The target is an ankyrin repeat protein from Meloidogyne incognita.

Target sequence: MDIFMASSIGNYALVEEYILNNNELVNYKNKKGWTPIMYSAQSGNMDVCKLLLDNGANPELTNDVGKNANDLAVYWGHPPFN

Starting nanobody, numbered sequentially along the chain: QVQLVESGGGLVQAGGSLRLSCAASGFTFSIYALRWYRQAPGKEREWVAAIKFSSGRTYYADSVKGRFTISRDNAKNTVYLQMNSLKPEDTAVYYCNVIERLGGRRSRQYWGQGTQVTVSA

This is the structural model for those sequences.
């Protein structure tokens, strides 16, 4: 389990713990250029999106196909946020 | 009402030490963690250290490991940041941040006003 999977499944407590242990994870990109907030935005987990934003997530970062967190939220039928 | 009172900043020469304090009061729910952040002019705010209230476990950014120590006075909800071997690169406004756990899947954060630390060569 990593911060990307925890964000994707909406595990708020685990995401919070990952950030507490290492706040640098909040904007870390995996091999496909995805950040944790992109996953929570895609899955519609808005409480995790808020948690990540409150801890320094940058929703304007883009993955390897040029999509940011708001793009992913809207594409999957969720409201945009920020 | 919630209050965060930071103190202990000042001017110090490189190699010196300072001890910052953050007194936290007025919370309705449990404090989950207290963190220190810093922001130098023209730079993004960066995380420095954290302490988890339930366990007392401490965490540090790589840039301060071995030089800074975060600790807690359990009786007062006061947290300290002992800063040793200070470098000019440590110059910043230091902010106290508190995470209140509200229950369920919710937390709330509070920020102090900041205290200036200036490290001269």
């Amino acid at each position: 389990m990593d911060i990307f999977m925890a964000s994707s499944i909406g595990n708020y407590a685990l995401v919070e713990e990952y950030i507490l242990n290492n706040n640098e994870l909040v904007n870390y990109k995996n091999k496909k250029g995805w950040t944790p907030i992109m996953y929570s935005a895609q899955s519609g987990n808005m409480d995790v999106c808020k948690l990540l934003l409150d801890n320094g997530a940058n929703p304007e970062l883009t993955n390897d196909v040029g999509k940011n967190a708001n793009d992913l939220a809207v594409y999957w039928g969720h409201p945009p946020f920020n | 009402q919630v209050q965060l009172v930071e103190s202990g900043g000042g001017l110090v020469q490189a190699g010196g030490s300072l001890r910052l304090s953050c007194a936290a009061s007025g919370f309705t729910f449990s404090i989950y963690a207290l963190r220190w952040y810093r922001q130098a002019p023209g730079k993004e705010r960066e995380w420095v250290a954290a302490i988890k209230f339930s366990s007392g476990r401490t965490y540090y950014a790589d840039s301060v490991k071995g030089r800074f120590t975060i600790s807690r006075d359990n009786a007062k909800n006061t947290v300290y940041l002992q800063m040793n071997s200070l470098k000019p690169e440590d110059t910043a406004v230091y902010y106290c941040n508190v995470i209140e756990r509200l229950g369920g899947r919710r937390s709330r954060q509070y920020w102090g006003q900041g205290t200036q630390v200036t490290v001269s060569a």

All structures and binding changes described here are computed predictions, not measurements.

## Round 1: Tyr32 to Glu

The binder's Tyr32, in CDR1, rests against the target's Glu16 and Leu20 and hydrogen-bonds to Glu17. Replacing it with Glu is predicted to be highly detrimental to binding. No reliable pose emerges, plausibly because an acid is repelled by the target's glutamates and covers Leu20 poorly.

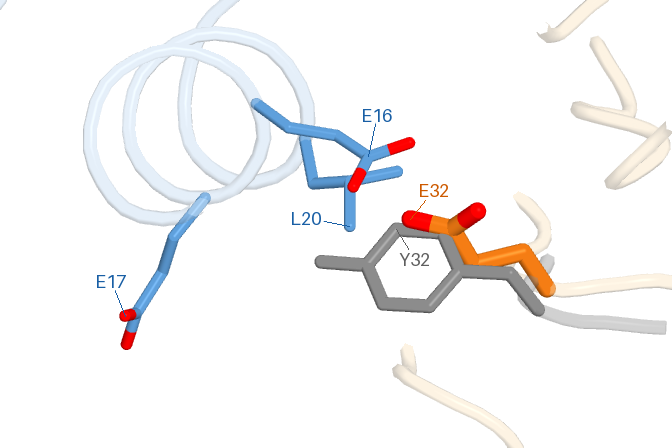
Tyr32 to Glu near Glu16, Glu17 and Leu20, with the old side chain gray, the new one orange and target residues blue. The close-ups each come from a single predicted structure, whose polar contacts are dashed; some don't hold up in repeat predictions, and the text doesn't count them.

## Round 2: Arg35 to His

Arg35, also in CDR1, hydrogen-bonds to the target's Asn55. His here renders the binder far less potent in the prediction. Its placement becomes uncertain, and the shorter side chain may not reach Asn55.

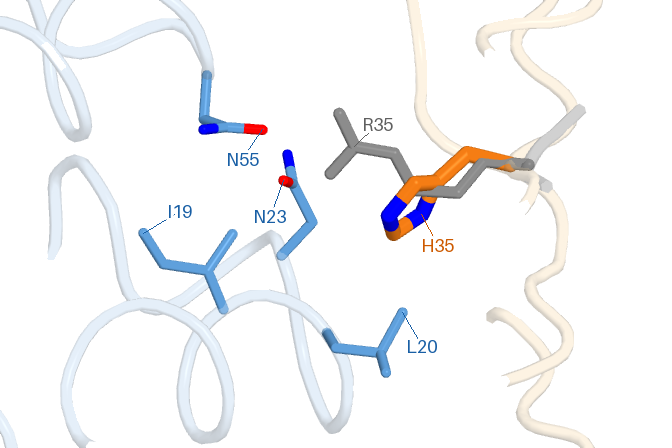
Arg35 to His, overlaid on the earlier pose near Leu20, Asn23 and Asn55.

## Round 3: Ser107 to His

Ser107, in CDR3, grazes the target's Tyr12 and Glu16. With His installed, the nanobody is expected to be an inferior binder. No dependable pose is found, perhaps because a ring crowds this edge of the interface.

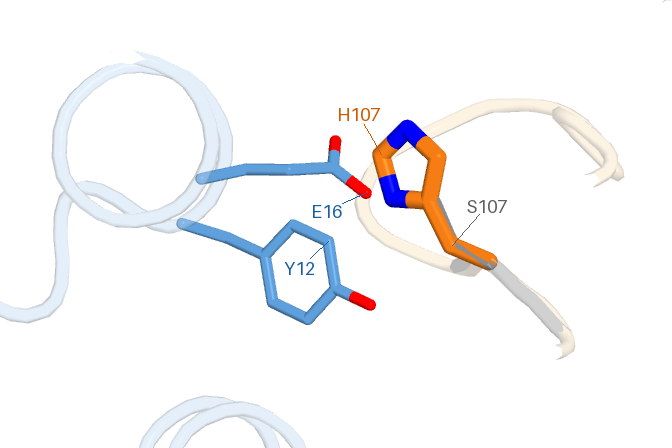
Ser107 to His, overlaid on the earlier pose near Tyr12 and Glu16.

## Round 4: Arg35 to Ser

Ser replaces Arg35, the partner of the target's Asn55. The variant is a much weaker predicted hit than the working design. Its pose is unresolved; Ser can hydrogen-bond, but is probably too short to do so here.

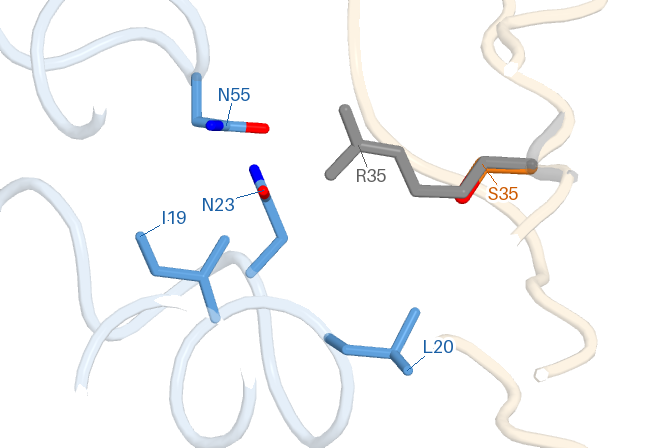
Arg35 to Ser, overlaid on the earlier pose near Leu20, Asn23 and Asn55.

## Round 5: Gly104 to Pro

Gly104, in CDR3, has no lasting contact with the target. Pro here is predicted to be highly beneficial, and the variant becomes the working design. Pro104 only brushes the target's Tyr12, so the gain may come from stiffening the loop beside the binder's Arg105, which engages the target's Gly10, Tyr12 and Asp47.

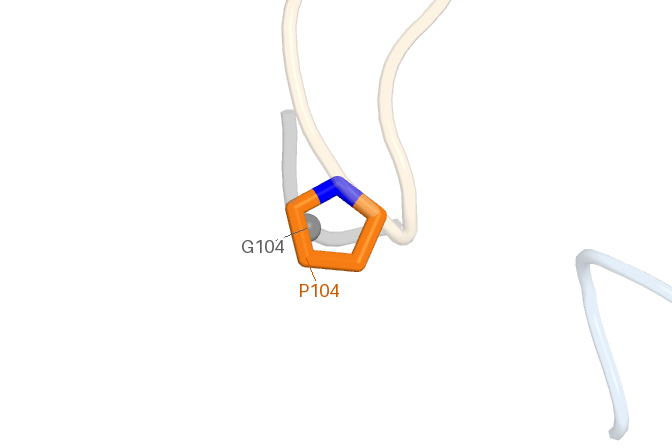
Gly104 to Pro, with no target residue close enough to draw.

## Round 6: Arg35 to Gln

Arg35 now lies against the target's Leu20 while bonding to Asn55. Changing it to Gln renders the binder much less potent in the model. No convincing pose results, suggesting that a neutral amide cannot substitute for arginine's long, charged side chain.

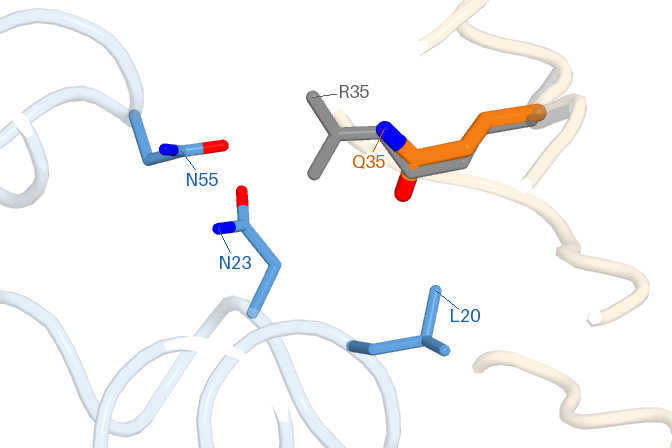
Arg35 to Gln, overlaid on the earlier pose near Leu20, Asn23 and Asn55.

## Round 7: Ile99 to Leu

Ile99, in CDR3, lightly touches the target's Glu16. With Leu installed, the nanobody is predicted to be a far inferior binder. Leu keeps that light touch, but the binder's Arg35 loses its packing against Leu20. Ile's branching near the backbone may help position Arg35.

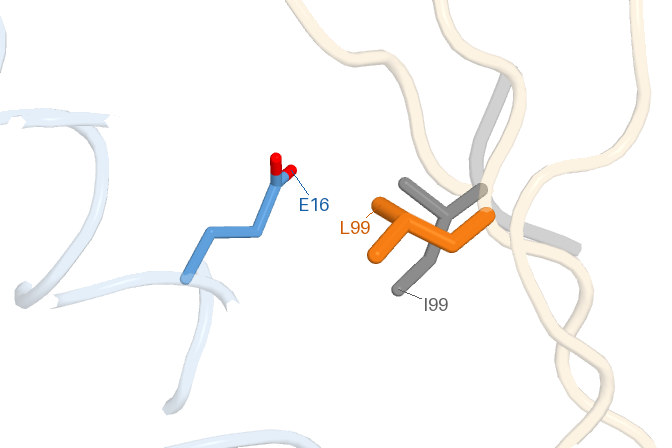
Ile99 to Leu beside Glu16.

## Round 8: Arg35 to Gly and Arg101 to Asn

Arg35 contacts the target's Leu20 and Asn55, while Arg101, in CDR3, forms a salt bridge with Glu16. With Gly and Asn in their respective places, the binder is a much weaker predicted hit. It has no trustworthy pose. Removing positive charges that face an acidic surface is a likely cause, though the replacements cannot be judged separately.

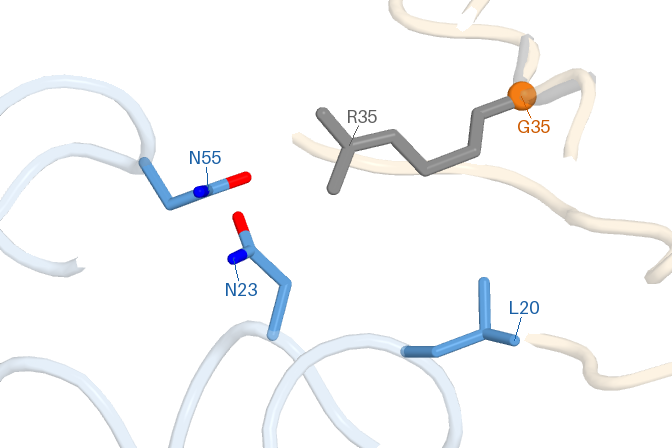
Arg35 to Gly, overlaid on the earlier pose near Leu20, Asn23 and Asn55.

## Round 9: Arg35 to Lys and Ile99 to Val

Lys replaces Arg35, which meets the target's Leu20 and Asn55, and Val replaces Ile99, which skims Glu16. Together they are predicted to be detrimental. Lys35 keeps the Asn55 bond but loses Leu20, and Val99 makes no stable contact. The binder's Tyr37 also loses its hydrogen bond to Asn23, and its Asp62 approaches the like-charged Glu24. A long, positive side chain seems to preserve part of arginine's role, although either replacement could cause the decline.

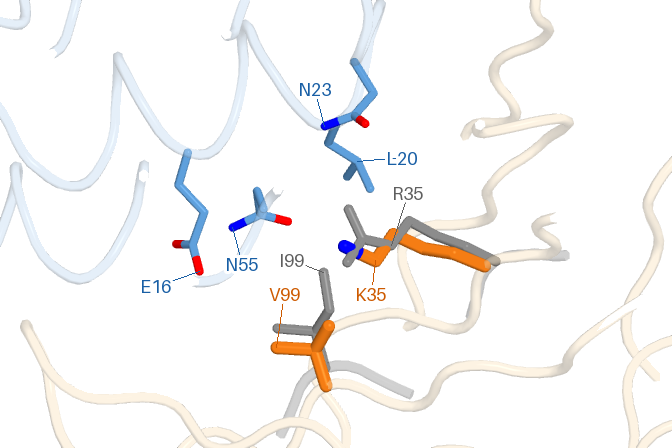
Arg35 to Lys and Ile99 to Val near Glu16, Leu20, Asn23 and Asn55.

## Round 10: Tyr32 to Ser and Ser107 to Arg

Tyr32 contacts the target's Glu16, Glu17 and Leu20; Ser107 now hydrogen-bonds to Glu16 and, through the backbone, to Tyr12. Ser at 32 with Arg at 107 renders the binder far less potent, as modelled. No reliable pose remains. Lost nonpolar bulk at 32, crowding at 107, or both could be responsible.

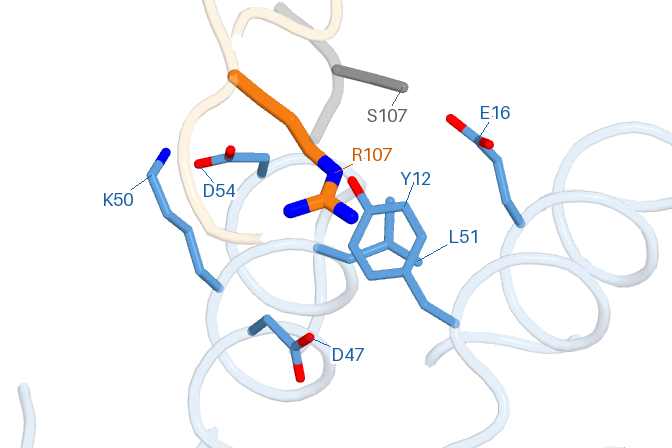
Ser107 to Arg, overlaid on the earlier pose near Tyr12, Glu16, Asp47 and Asp54.

## Round 11: Phe29 to Ser

Phe29, in CDR1, makes no persistent target contact. With Ser installed, the nanobody is expected to be a superior binder, and it becomes the working design. Ser29 also stays off the target, but Arg35 gains a hydrogen bond to the target's Asn23, and the binder's Ala50 meets Leu20. Meanwhile, Ser107 loses its Glu16 bond and Asp62 nears Glu24. The benefit appears indirect, perhaps through a resettling of CDR1.

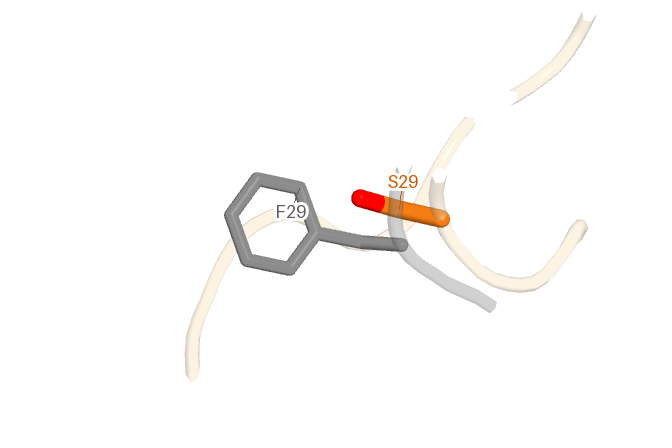
Phe29 to Ser, with no target residue close enough to draw.

## Round 12: Arg35 to Tyr

Arg35 now bonds to the target's Asn23 and Asn55 while leaning on Leu20. The binder with Tyr here is a far weaker predicted hit. Its pose is uncertain, and a rigid, neutral ring probably cannot reproduce arginine's bridge between the asparagines.

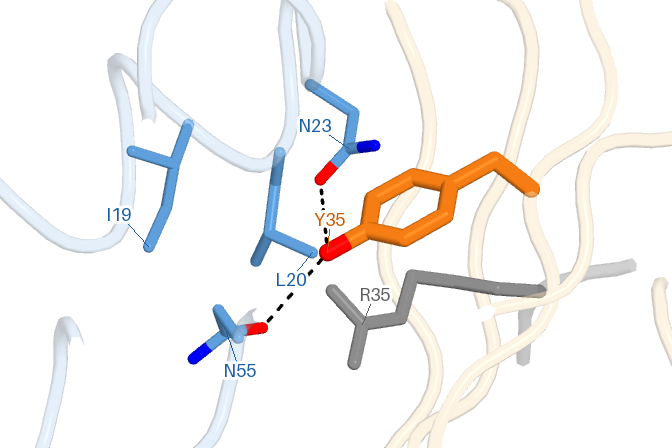
Arg35 to Tyr near Ile19, Leu20, Asn23 and Asn55.

## Round 13: Tyr59 to Arg and Arg101 to Tyr

Tyr59, in CDR2, packs against the target's Leu20 and Asn21, and Arg101 pairs with Glu16. Swapping their residue types is predicted to be highly detrimental. No credible pose is found. Net charge is unchanged, which suggests that the placement of charge and aromatic surface matters.

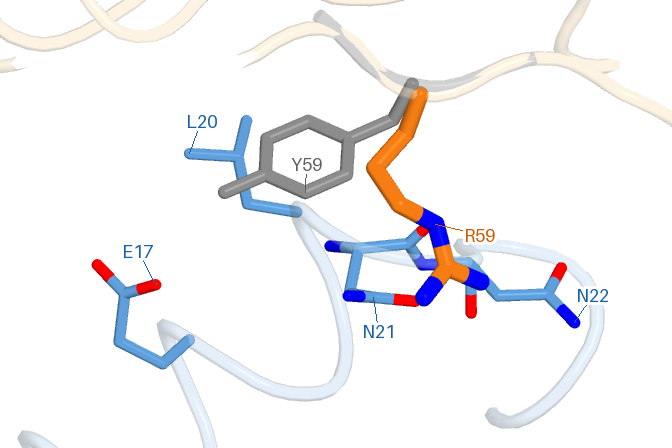
Tyr59 to Arg, overlaid on the earlier pose near Glu17, Leu20, Asn21 and Asn22.

## Round 14: Gly103 to Ser

Gly103, in CDR3, has no regular contact with the target. Ser renders the binder neither more nor less potent in the prediction, and the working design keeps Gly. Ser103 likewise stays clear of the target, which probably explains the tolerance.

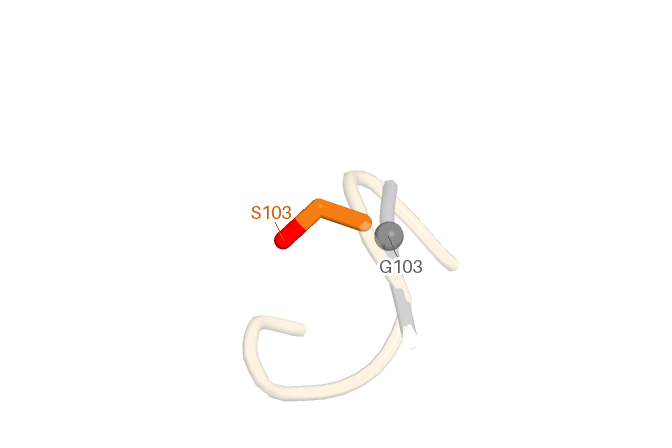
Gly103 to Ser, with no target residue close enough to draw.

## Round 15: Tyr32 to Leu and Tyr59 to Phe

Tyr32 touches the target's Glu16 and Leu20 and bonds to Glu17, while Tyr59 lies against Leu20 and Asn21. With Leu32 and Phe59 installed, the nanobody is predicted to be a superior binder, and both are carried forward.

Leu32 merely grazes Glu16, and Phe59 retains Asn21. The binder's Trp47 gains packing against Glu24 and its Lys52 a hydrogen bond to Asn21, while Ala33 and Ala50 lose their packing on Leu20. Neither tyrosine hydroxyl appears essential. The gain may reflect a closer fit around the target's Asn21 to Glu24, but cannot be assigned to either replacement alone.

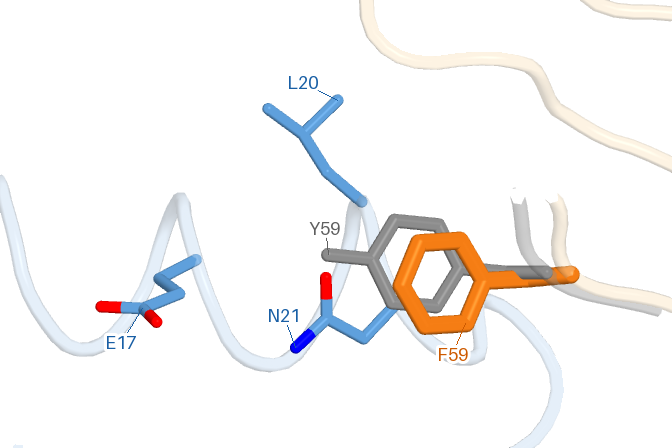
Tyr59 to Phe near Glu17, Leu20 and Asn21.

## Round 16: Ala33 to Ile

Ala33, in CDR1, makes only glancing contact with the target's Leu20. The binder with Ile here is a much weaker predicted hit. It adopts a different pose, with Ile33 against the target's Pro80 and Asn82, suggesting that the original site has no room for the larger side chain.

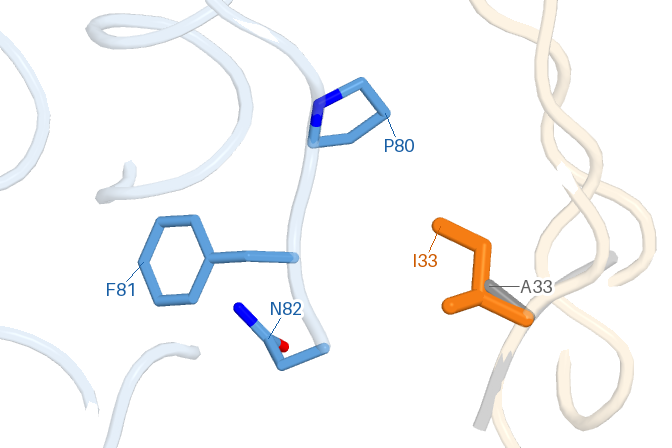
Ala33 to Ile near Pro80, Phe81 and Asn82, with the old binder laid onto the new pose.

## Round 17: Arg101 to Gln and Arg106 to Lys

In CDR3, Arg101 forms its salt bridge with the target's Glu16, and Arg106 brushes Tyr12. Replacing them with Gln and Lys, respectively, is predicted to be highly detrimental. Neither new residue holds a contact, the pose shifts, and Arg105 loses its backbone hydrogen bond to Tyr12. The lost salt bridge is a likely cause, although Arg101 is never replaced alone.

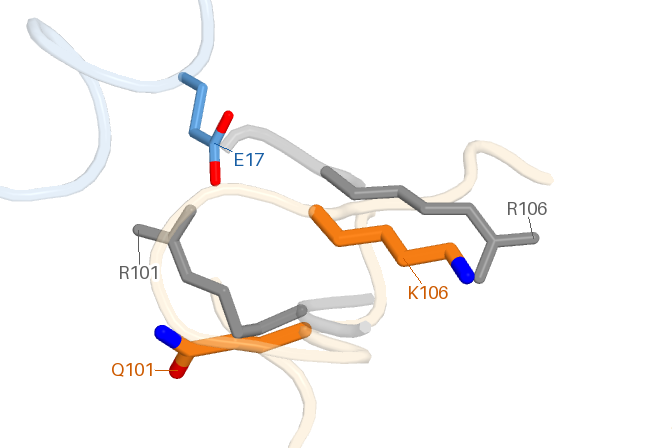
Arg101 to Gln and Arg106 to Lys near Glu17, with the old binder laid onto the new pose.

## The final design and the target's preferences

The best design comes from round 15 and combines Phe29 to Ser, Tyr32 to Leu, Tyr59 to Phe and Gly104 to Pro. It is predicted to bind far better than the starting nanobody, with a confidently modelled interface.

Final sequence: QVQLVESGGGLVQAGGSLRLSCAASGFTSSILALRWYRQAPGKEREWVAAIKFSSGRTFYADSVKGRFTISRDNAKNTVYLQMNSLKPEDTAVYYCNVIERLGPRRSRQYWGQGTQVTVSA

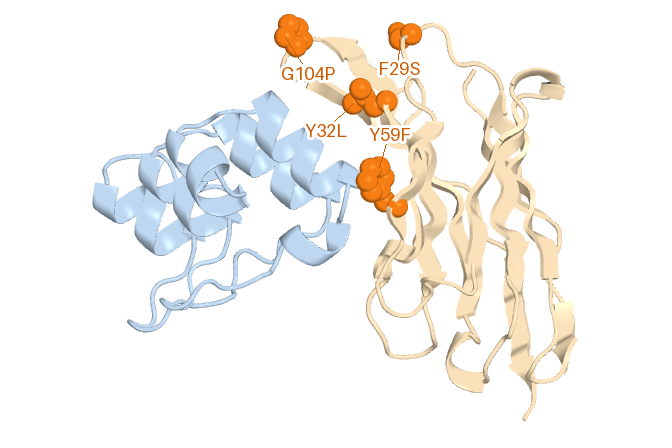
The final complex, with the target pale blue, the binder pale orange and side chains that differ from the start as orange spheres.

The predictions favor long, positive side chains facing this largely helical, acidic and asparagine-rich surface. Arg35 bridges the target's Asn23 and Asn55, and every variant lacking it fares worse. Arg101 pairs with Glu16, Arg105 pairs with Asp47 while holding Gly10 and Tyr12, and Lys52 meets Leu20 and Asn21. Aromatic and polar residues complete the interface: Phe59 against Asn21, Trp47 along Asn22 to Glu24, Tyr37 bonded to Asn23, and Gln109 bonded to Asn55 and the Asp54 backbone.

Around these contacts, the predictions favor Pro at binder position 104, Ser at 29, Ile at 99 and Leu at 32 together with Phe at 59. They argue against an acid at 32, added bulk at 33 or 107, and removing the arginines that face the target's Glu16 and Asn55.